Designing a minibinder against the putative mRNA interferase YoeB

Target, YoeB: MRSLVFEGRTWEAYETMRLKDRKLHDATRKIIKELIHCADPGLGTGKPEPLKHNLSGFWSRRLSRKDRIVYKFDETSIYVFALGGHYDER

Starting binder: MSERQRELNRLKIRIALEIARRVLKPEKHLEKFKEGLRRNGARALDSMQDFLSLFSEVFEDDDDSGEEFNDFLNAYAEHKERVRRNQ

Here is the predicted structure of the unmutated complex.
């Protein structure tokens, strides 16, 4: 099982999902749980695709038809760099 | 904010629009992208999280983003990598 790391403001995004979009939050939690338990985080649910060029090493998965999670991983950890979703105006 | 930073922001927006015109196939997606970028400015292009927030506004709940999001990210990353190599 890999450790989970929320990079940057992604913990805030995850908490915002929980409060404002429960369905997206539940889908995200399911994907994250799969990521930390699987042998190969490059395979699985949500059409995982590797990103290219300056983003080499990052992966994208679908949380829904329009929202994505962007992550990378090594042998010990999953690093969440971005979570899709709706944000209120600040 | 300095004039140099303003020029860099205008360049980032121009590059993003050029990529969007190539990648966002429905005209409504391009128009929503322009709208979101106008509202948020160059900050919409500063982080991966900001990109995801912008594209969440571009697609409707019943739309399928298909490959448009990944195509945009990869093209924008290609541009940034090309600039970095020239330094």

All structures and binding effects here are computed estimates that only experiments could confirm.

1. Does the F59E mutant of the starting binder gain or lose affinity for the target? Prediction: It loses affinity. The binder's Phe59, in helix 4, rests against target Lys66, and with glutamate there the complex cannot be modelled reliably. An acid beside a lysine looks attractive, but the ring's contact with the lysine's hydrocarbon stem may be worth more. The starting binder remains the current lead.

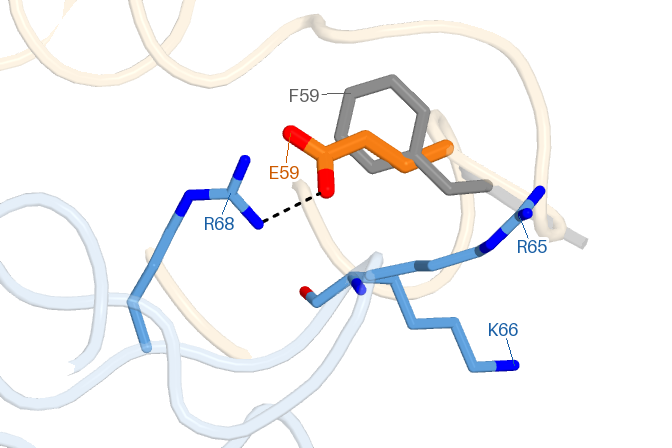
The F59E swap with target Arg65, Lys66 and Arg68, showing the old side chain in gray, the new one in orange and target residues in blue. The close-ups each come from a single predicted structure, whose polar contacts are dashed; a bond that most other predictions lack is treated as absent in the text.

2. What is the expected binding outcome of D62E? Prediction: Probably unchanged binding. The binder's loop residue Asp62 only grazes target Arg65, and the longer Glu62 only grazes target Lys66. Elsewhere, binder Met48 meets target Phe58 and the backbone of binder Glu60 hydrogen-bonds to target Lys66, but binder Glu67 nears the like-charged target Glu49. These effects may cancel, and the swap is not kept.

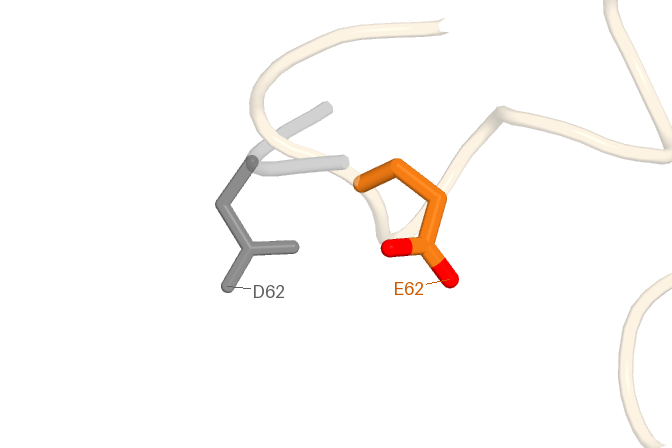
The D62E swap, with the old binder laid onto the new pose and no target residue near enough to draw.

3. What is the call on D61E: keep, cut, or indifferent? Prediction: Indifferent; binding is flat. The binder's loop residue Asp61 forms a salt bridge with target Lys66, which Glu61 hardly touches. A new hydrogen bond from the backbone of binder Ser56 to that lysine may make up the difference. The current lead stands.

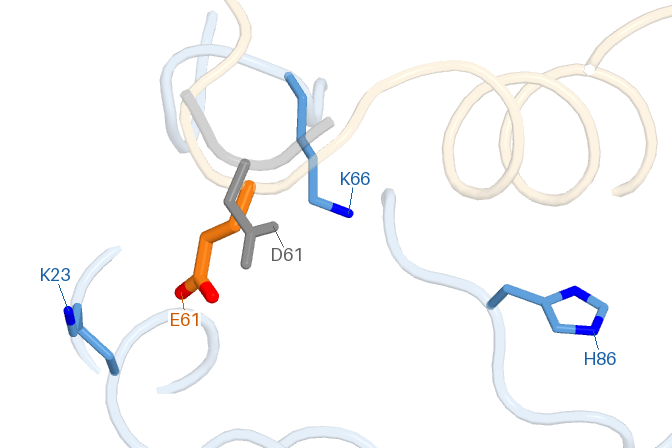
The D61E swap with target Lys23, Lys66 and His86.

4. How is binding affected by S65E? Prediction: It isn't, really. The binder's loop residue Ser65 hydrogen-bonds to target Arg68 and the backbone of target Arg65. Glu65 gives up those bonds and merely brushes target Arg62 and Arg68. Its negative charge may compensate in this basic patch, but serine stays.

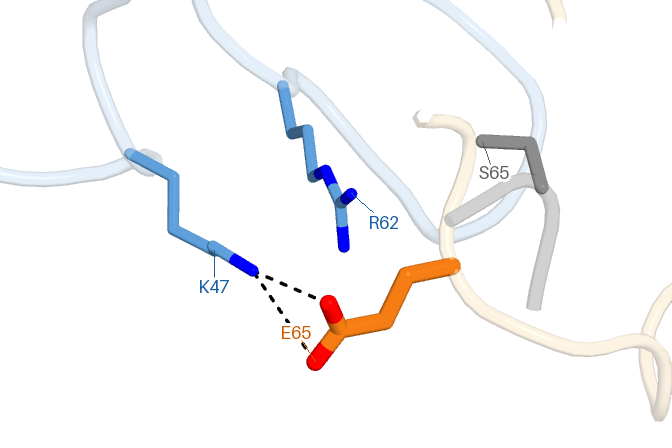
The S65E swap with target Lys47 and Arg62, the old binder laid onto the new pose.

5. Does S65Y help or hurt? Prediction: It hurts binding. Where binder Ser65 bonds to target Arg65 and Arg68, tyrosine leaves no dependable model of the complex. Glutamate loses the same bonds at no predicted cost, so the bulky ring is the likelier problem. The swap is dropped.

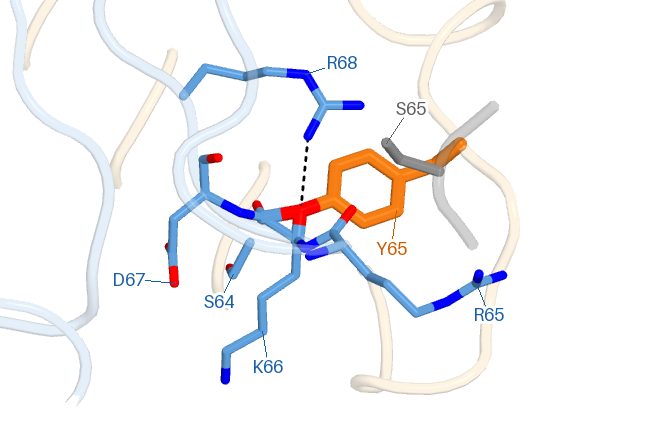
The S65Y swap with target Ser64 through Arg68.

6. Do D64P and N74Q together make this a better binder? Prediction: Yes, a far better one. In the binder's loop, Asp64 forms a salt bridge with target Arg62, whereas Pro64 hydrogen-bonds through its backbone to target Arg62 and Arg68 and lies against Lys66. In binder helix 5, Gln74 keeps the asparagine's bond to the backbone of target Lys52, but its packing moves from that lysine to target His53. The binder shifts on the target, and its Asp63 takes over the salt bridge. Proline may stiffen the loop in a useful shape, though this mutant alone cannot divide the credit. It becomes the current lead, with both swaps.

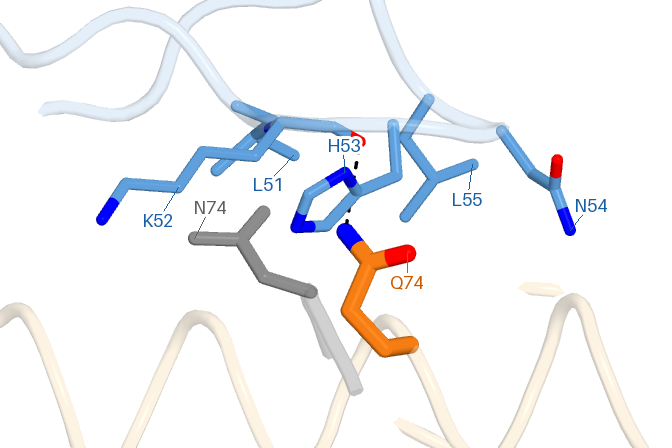
The N74Q swap with target Leu51 through Leu55.

7. Does the Q74N mutant gain or lose affinity relative to the current lead? Prediction: It gains affinity. Like Gln74, binder Asn74 bonds to the backbone of target Lys52 and leans on His53, but it also bonds to the backbone of target Asn54 and contacts Leu55. The shorter amide seems to fit this target loop more closely. This mutant becomes the current lead, and since it differs from the start only by D64P, the earlier gain can be assigned to the proline.

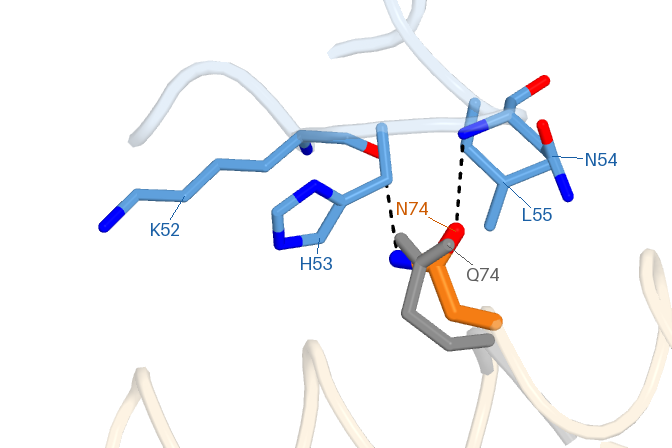
The Q74N swap with target Lys52, His53, Asn54 and Leu55.

8. What binding outcome is expected from E57F? Prediction: Probably improved binding. In binder helix 4, Glu57 touches and hydrogen-bonds to target His86, while Phe57 sits against target Tyr87 instead. Binder Leu54 and the backbone of binder Gly36 also engage that tyrosine. The ring plausibly helps enclose it, outweighing the loss of binder Ser53's bond to the backbone of target Gly85. E57F joins the current lead.

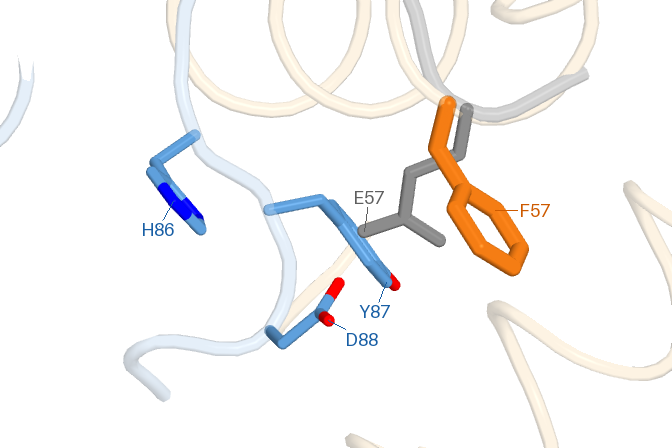
The E57F swap with target His86, Tyr87 and Asp88.

9. Is A77V one to keep, one to cut, or a matter of indifference? Prediction: Indifferent; binding is flat. Ala77, in binder helix 5, just reaches target Asn54 and Leu55, and the larger valine settles against both. Added contact evidently need not raise predicted affinity. Alanine stays.

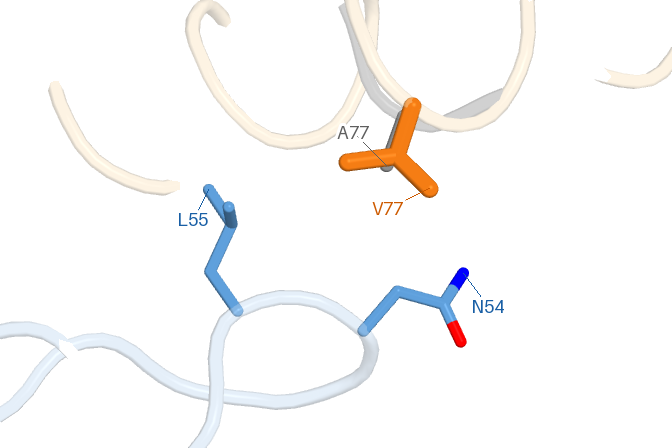
The A77V swap with target Asn54 and Leu55.

10. How does Q49F affect binding? Prediction: Negatively. Gln49, in binder helix 4, lies along target Ala82 and Leu83 and hydrogen-bonds to the latter's backbone. Phe49 contacts target Arg9, Thr10 and Ala13 instead. A phenyl ring cannot make the amide's bond to the target strand, and its new packing apparently fails to repay the loss. Glutamine is retained.

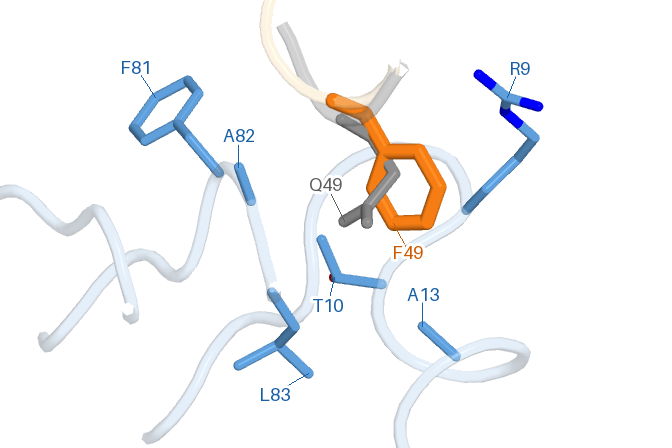
The Q49F swap with target Arg9, Thr10, Ala13 and Phe81 through Leu83.

11. Does pairing M48W with D50P help or hurt? Prediction: It hurts binding badly. Both positions are in binder helix 4. Met48 nestles against target Phe58, Val70 and Ala82, and tryptophan exchanges the Ala82 contact for Leu55. Binder Asp50 forms salt bridges with target Arg9 and Arg90, which proline replaces with packing against Tyr87. Binder Gly36, Asn40 and Leu54 all lose hold of that tyrosine. Lost charge pairing, proline in a helix or tryptophan's bulk could each be responsible, and neither swap is kept.

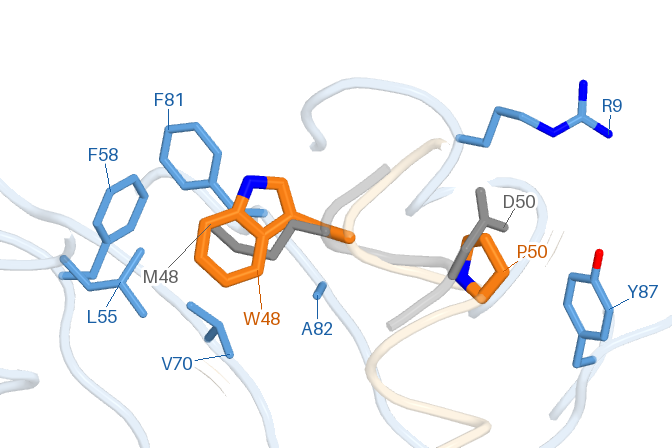
The M48W and D50P swaps with target residues including Arg9, Leu55, Phe58, Val70, Ala82 and Tyr87.

12. Does S65F make the current lead a better binder? Prediction: No, a far worse one. Binder Ser65 now only skims target Arg62 and Arg68, yet phenylalanine leaves the binder with no convincing placement. With so little contact to lose, the likely cause is that this loop site cannot accommodate an aromatic ring, as S65Y also suggests. Serine stays.

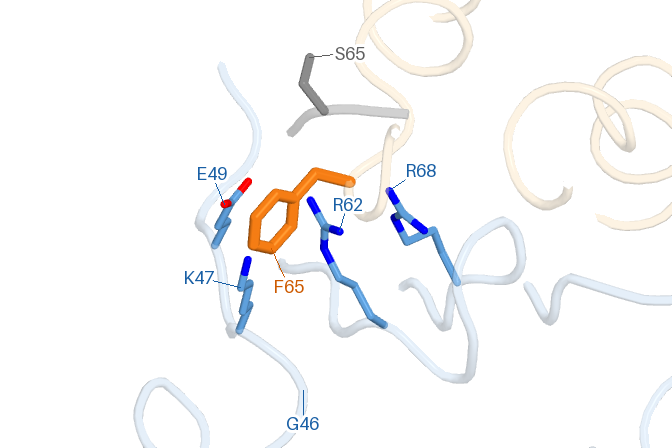
The S65F mutant laid onto the earlier design's pose, with target Gly46, Lys47, Glu49, Arg62 and Arg68.

13. Does the F57S mutant gain or lose affinity? Prediction: It loses affinity. Binder Phe57 presses on target Tyr87, while the small, polar serine makes no lasting contact with the target. The contacts of binder Gly36, Asn40 and Leu54 with the tyrosine vanish too, supporting the idea that the ring holds this cluster together. The current lead keeps Phe57.

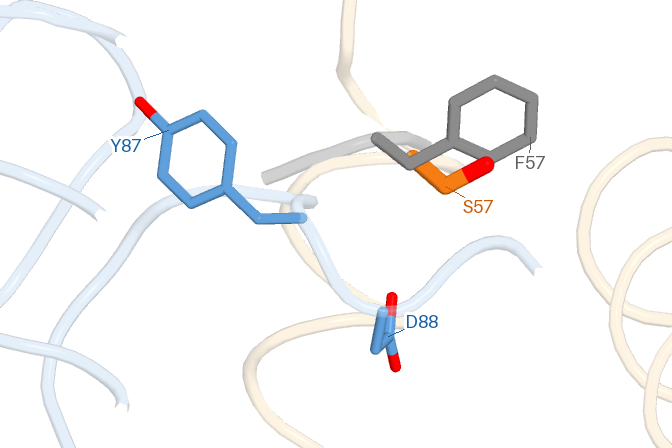
The F57S swap with target Tyr87 and Asp88.

14. What is the expected outcome of N74V? Prediction: Probably much diminished binding. Binder Asn74 bonds to the backbone of target Lys52 and Asn54 and fits against His53 and Leu55. Valine retains only the contact with target His53. Its branched, nonpolar side chain cannot form hydrogen bonds, which likely explains much of the drop. The swap is discarded.

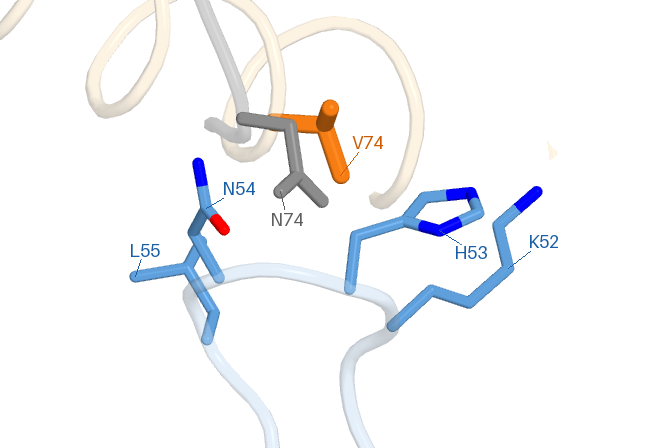
The N74V swap with target Lys52 through Leu55.

15. What is the call on D63P: keep, cut, or indifferent? Prediction: Cut; binding worsens. The binder's loop residue Asp63 pairs its charge with target Arg62 and rests on Arg65. Pro63 loses the salt bridge and scarcely reaches target Arg65, and binder Ser56 loses its bond to the backbone of target Lys66. With D64P a neighboring acid takes over the bridge; here none does, which may explain the difference. The current lead is unchanged.

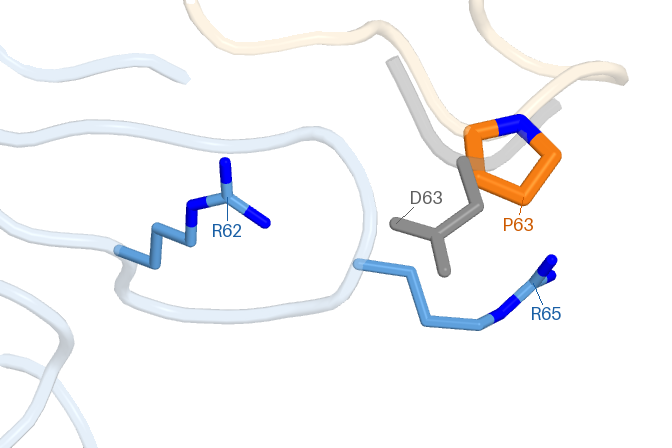
The D63P swap with target Arg62 and Arg65.

16. How is binding affected by N74W together with A77H? Prediction: Very negatively. In binder helix 5, Trp74 touches only target His53, forfeiting the asparagine's bonds to the target backbone. Binder His77 does more than alanine, hydrogen-bonding to target Asn54 and packing against it and Leu55. N74V makes the loss of asparagine the likelier cause, although neither of these swaps is tested alone. Both are dropped.

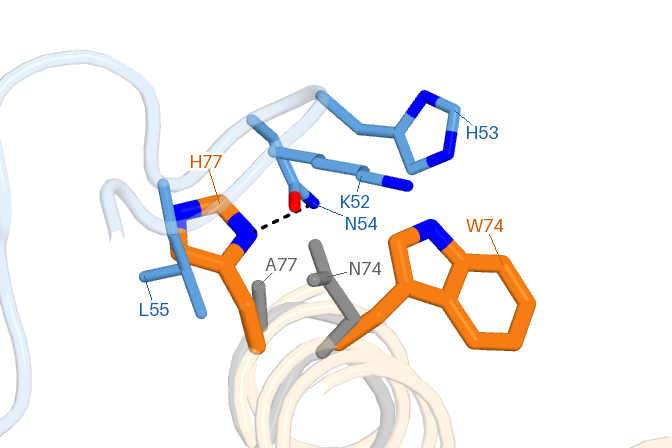
The N74W and A77H swaps with target Lys52 through Leu55.

17. Does L52V help or hurt? Prediction: It helps binding. Leu52, in binder helix 4, spreads across target Arg68, Ala82, Leu83 and Gly84, while valine meets only Ala82. The contacts do not explain the gain, though a smaller side chain might let the helix seat more comfortably. L52V joins the current lead.

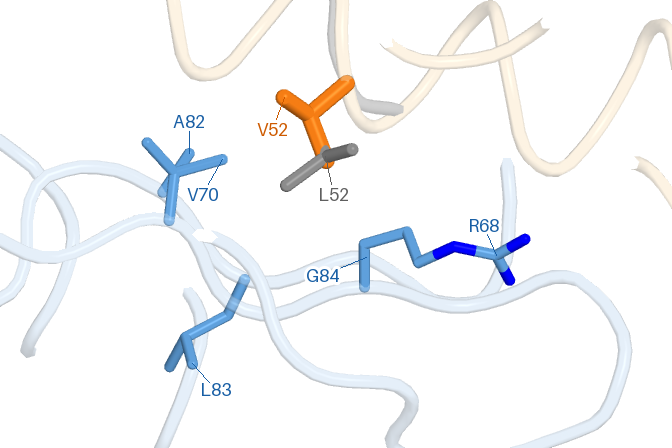
The L52V swap with target Arg68, Val70, Ala82, Leu83 and Gly84.

The best design overall carries L52V, E57F and D64P. Its interface is modelled with confidence, and it is predicted to bind far better than the starting binder.

Final binder: MSERQRELNRLKIRIALEIARRVLKPEKHLEKFKEGLRRNGARALDSMQDFVSLFSFVFEDDDPSGEEFNDFLNAYAEHKERVRRNQ

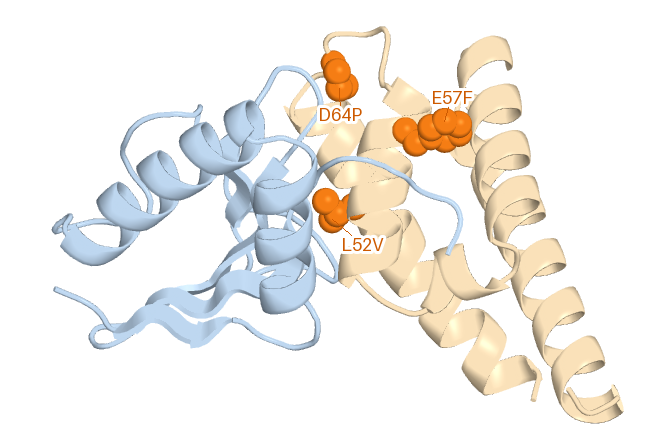
The whole final complex, with the target in pale blue, the binder in pale orange and side chains that differ from the start as orange spheres.

Against YoeB, the predictions favor an interface carried mainly by binder helices 4 and 5 and the loop between them. In helix 4, they favor an aromatic ring at position 57 against target Tyr87, a compact valine at 52 over target Ala82, and a glutamine at 49 that bonds to the backbone of target Leu83. In the loop, they favor an acid at 63 paired with target Arg62, and a proline at 64 presenting its backbone to target Arg62 and Arg68. In helix 5, they favor asparagine at 74, whose short amide bonds to the backbone of target Lys52 and Asn54.

The swaps tried alone at binder positions 61, 62 and 77 leave predicted binding about the same. The predictions argue against aromatic rings at binder positions 49 and 65, glutamate at 59, serine at 57, proline at 63, a longer or nonpolar side chain at 74, and the combination of M48W with D50P.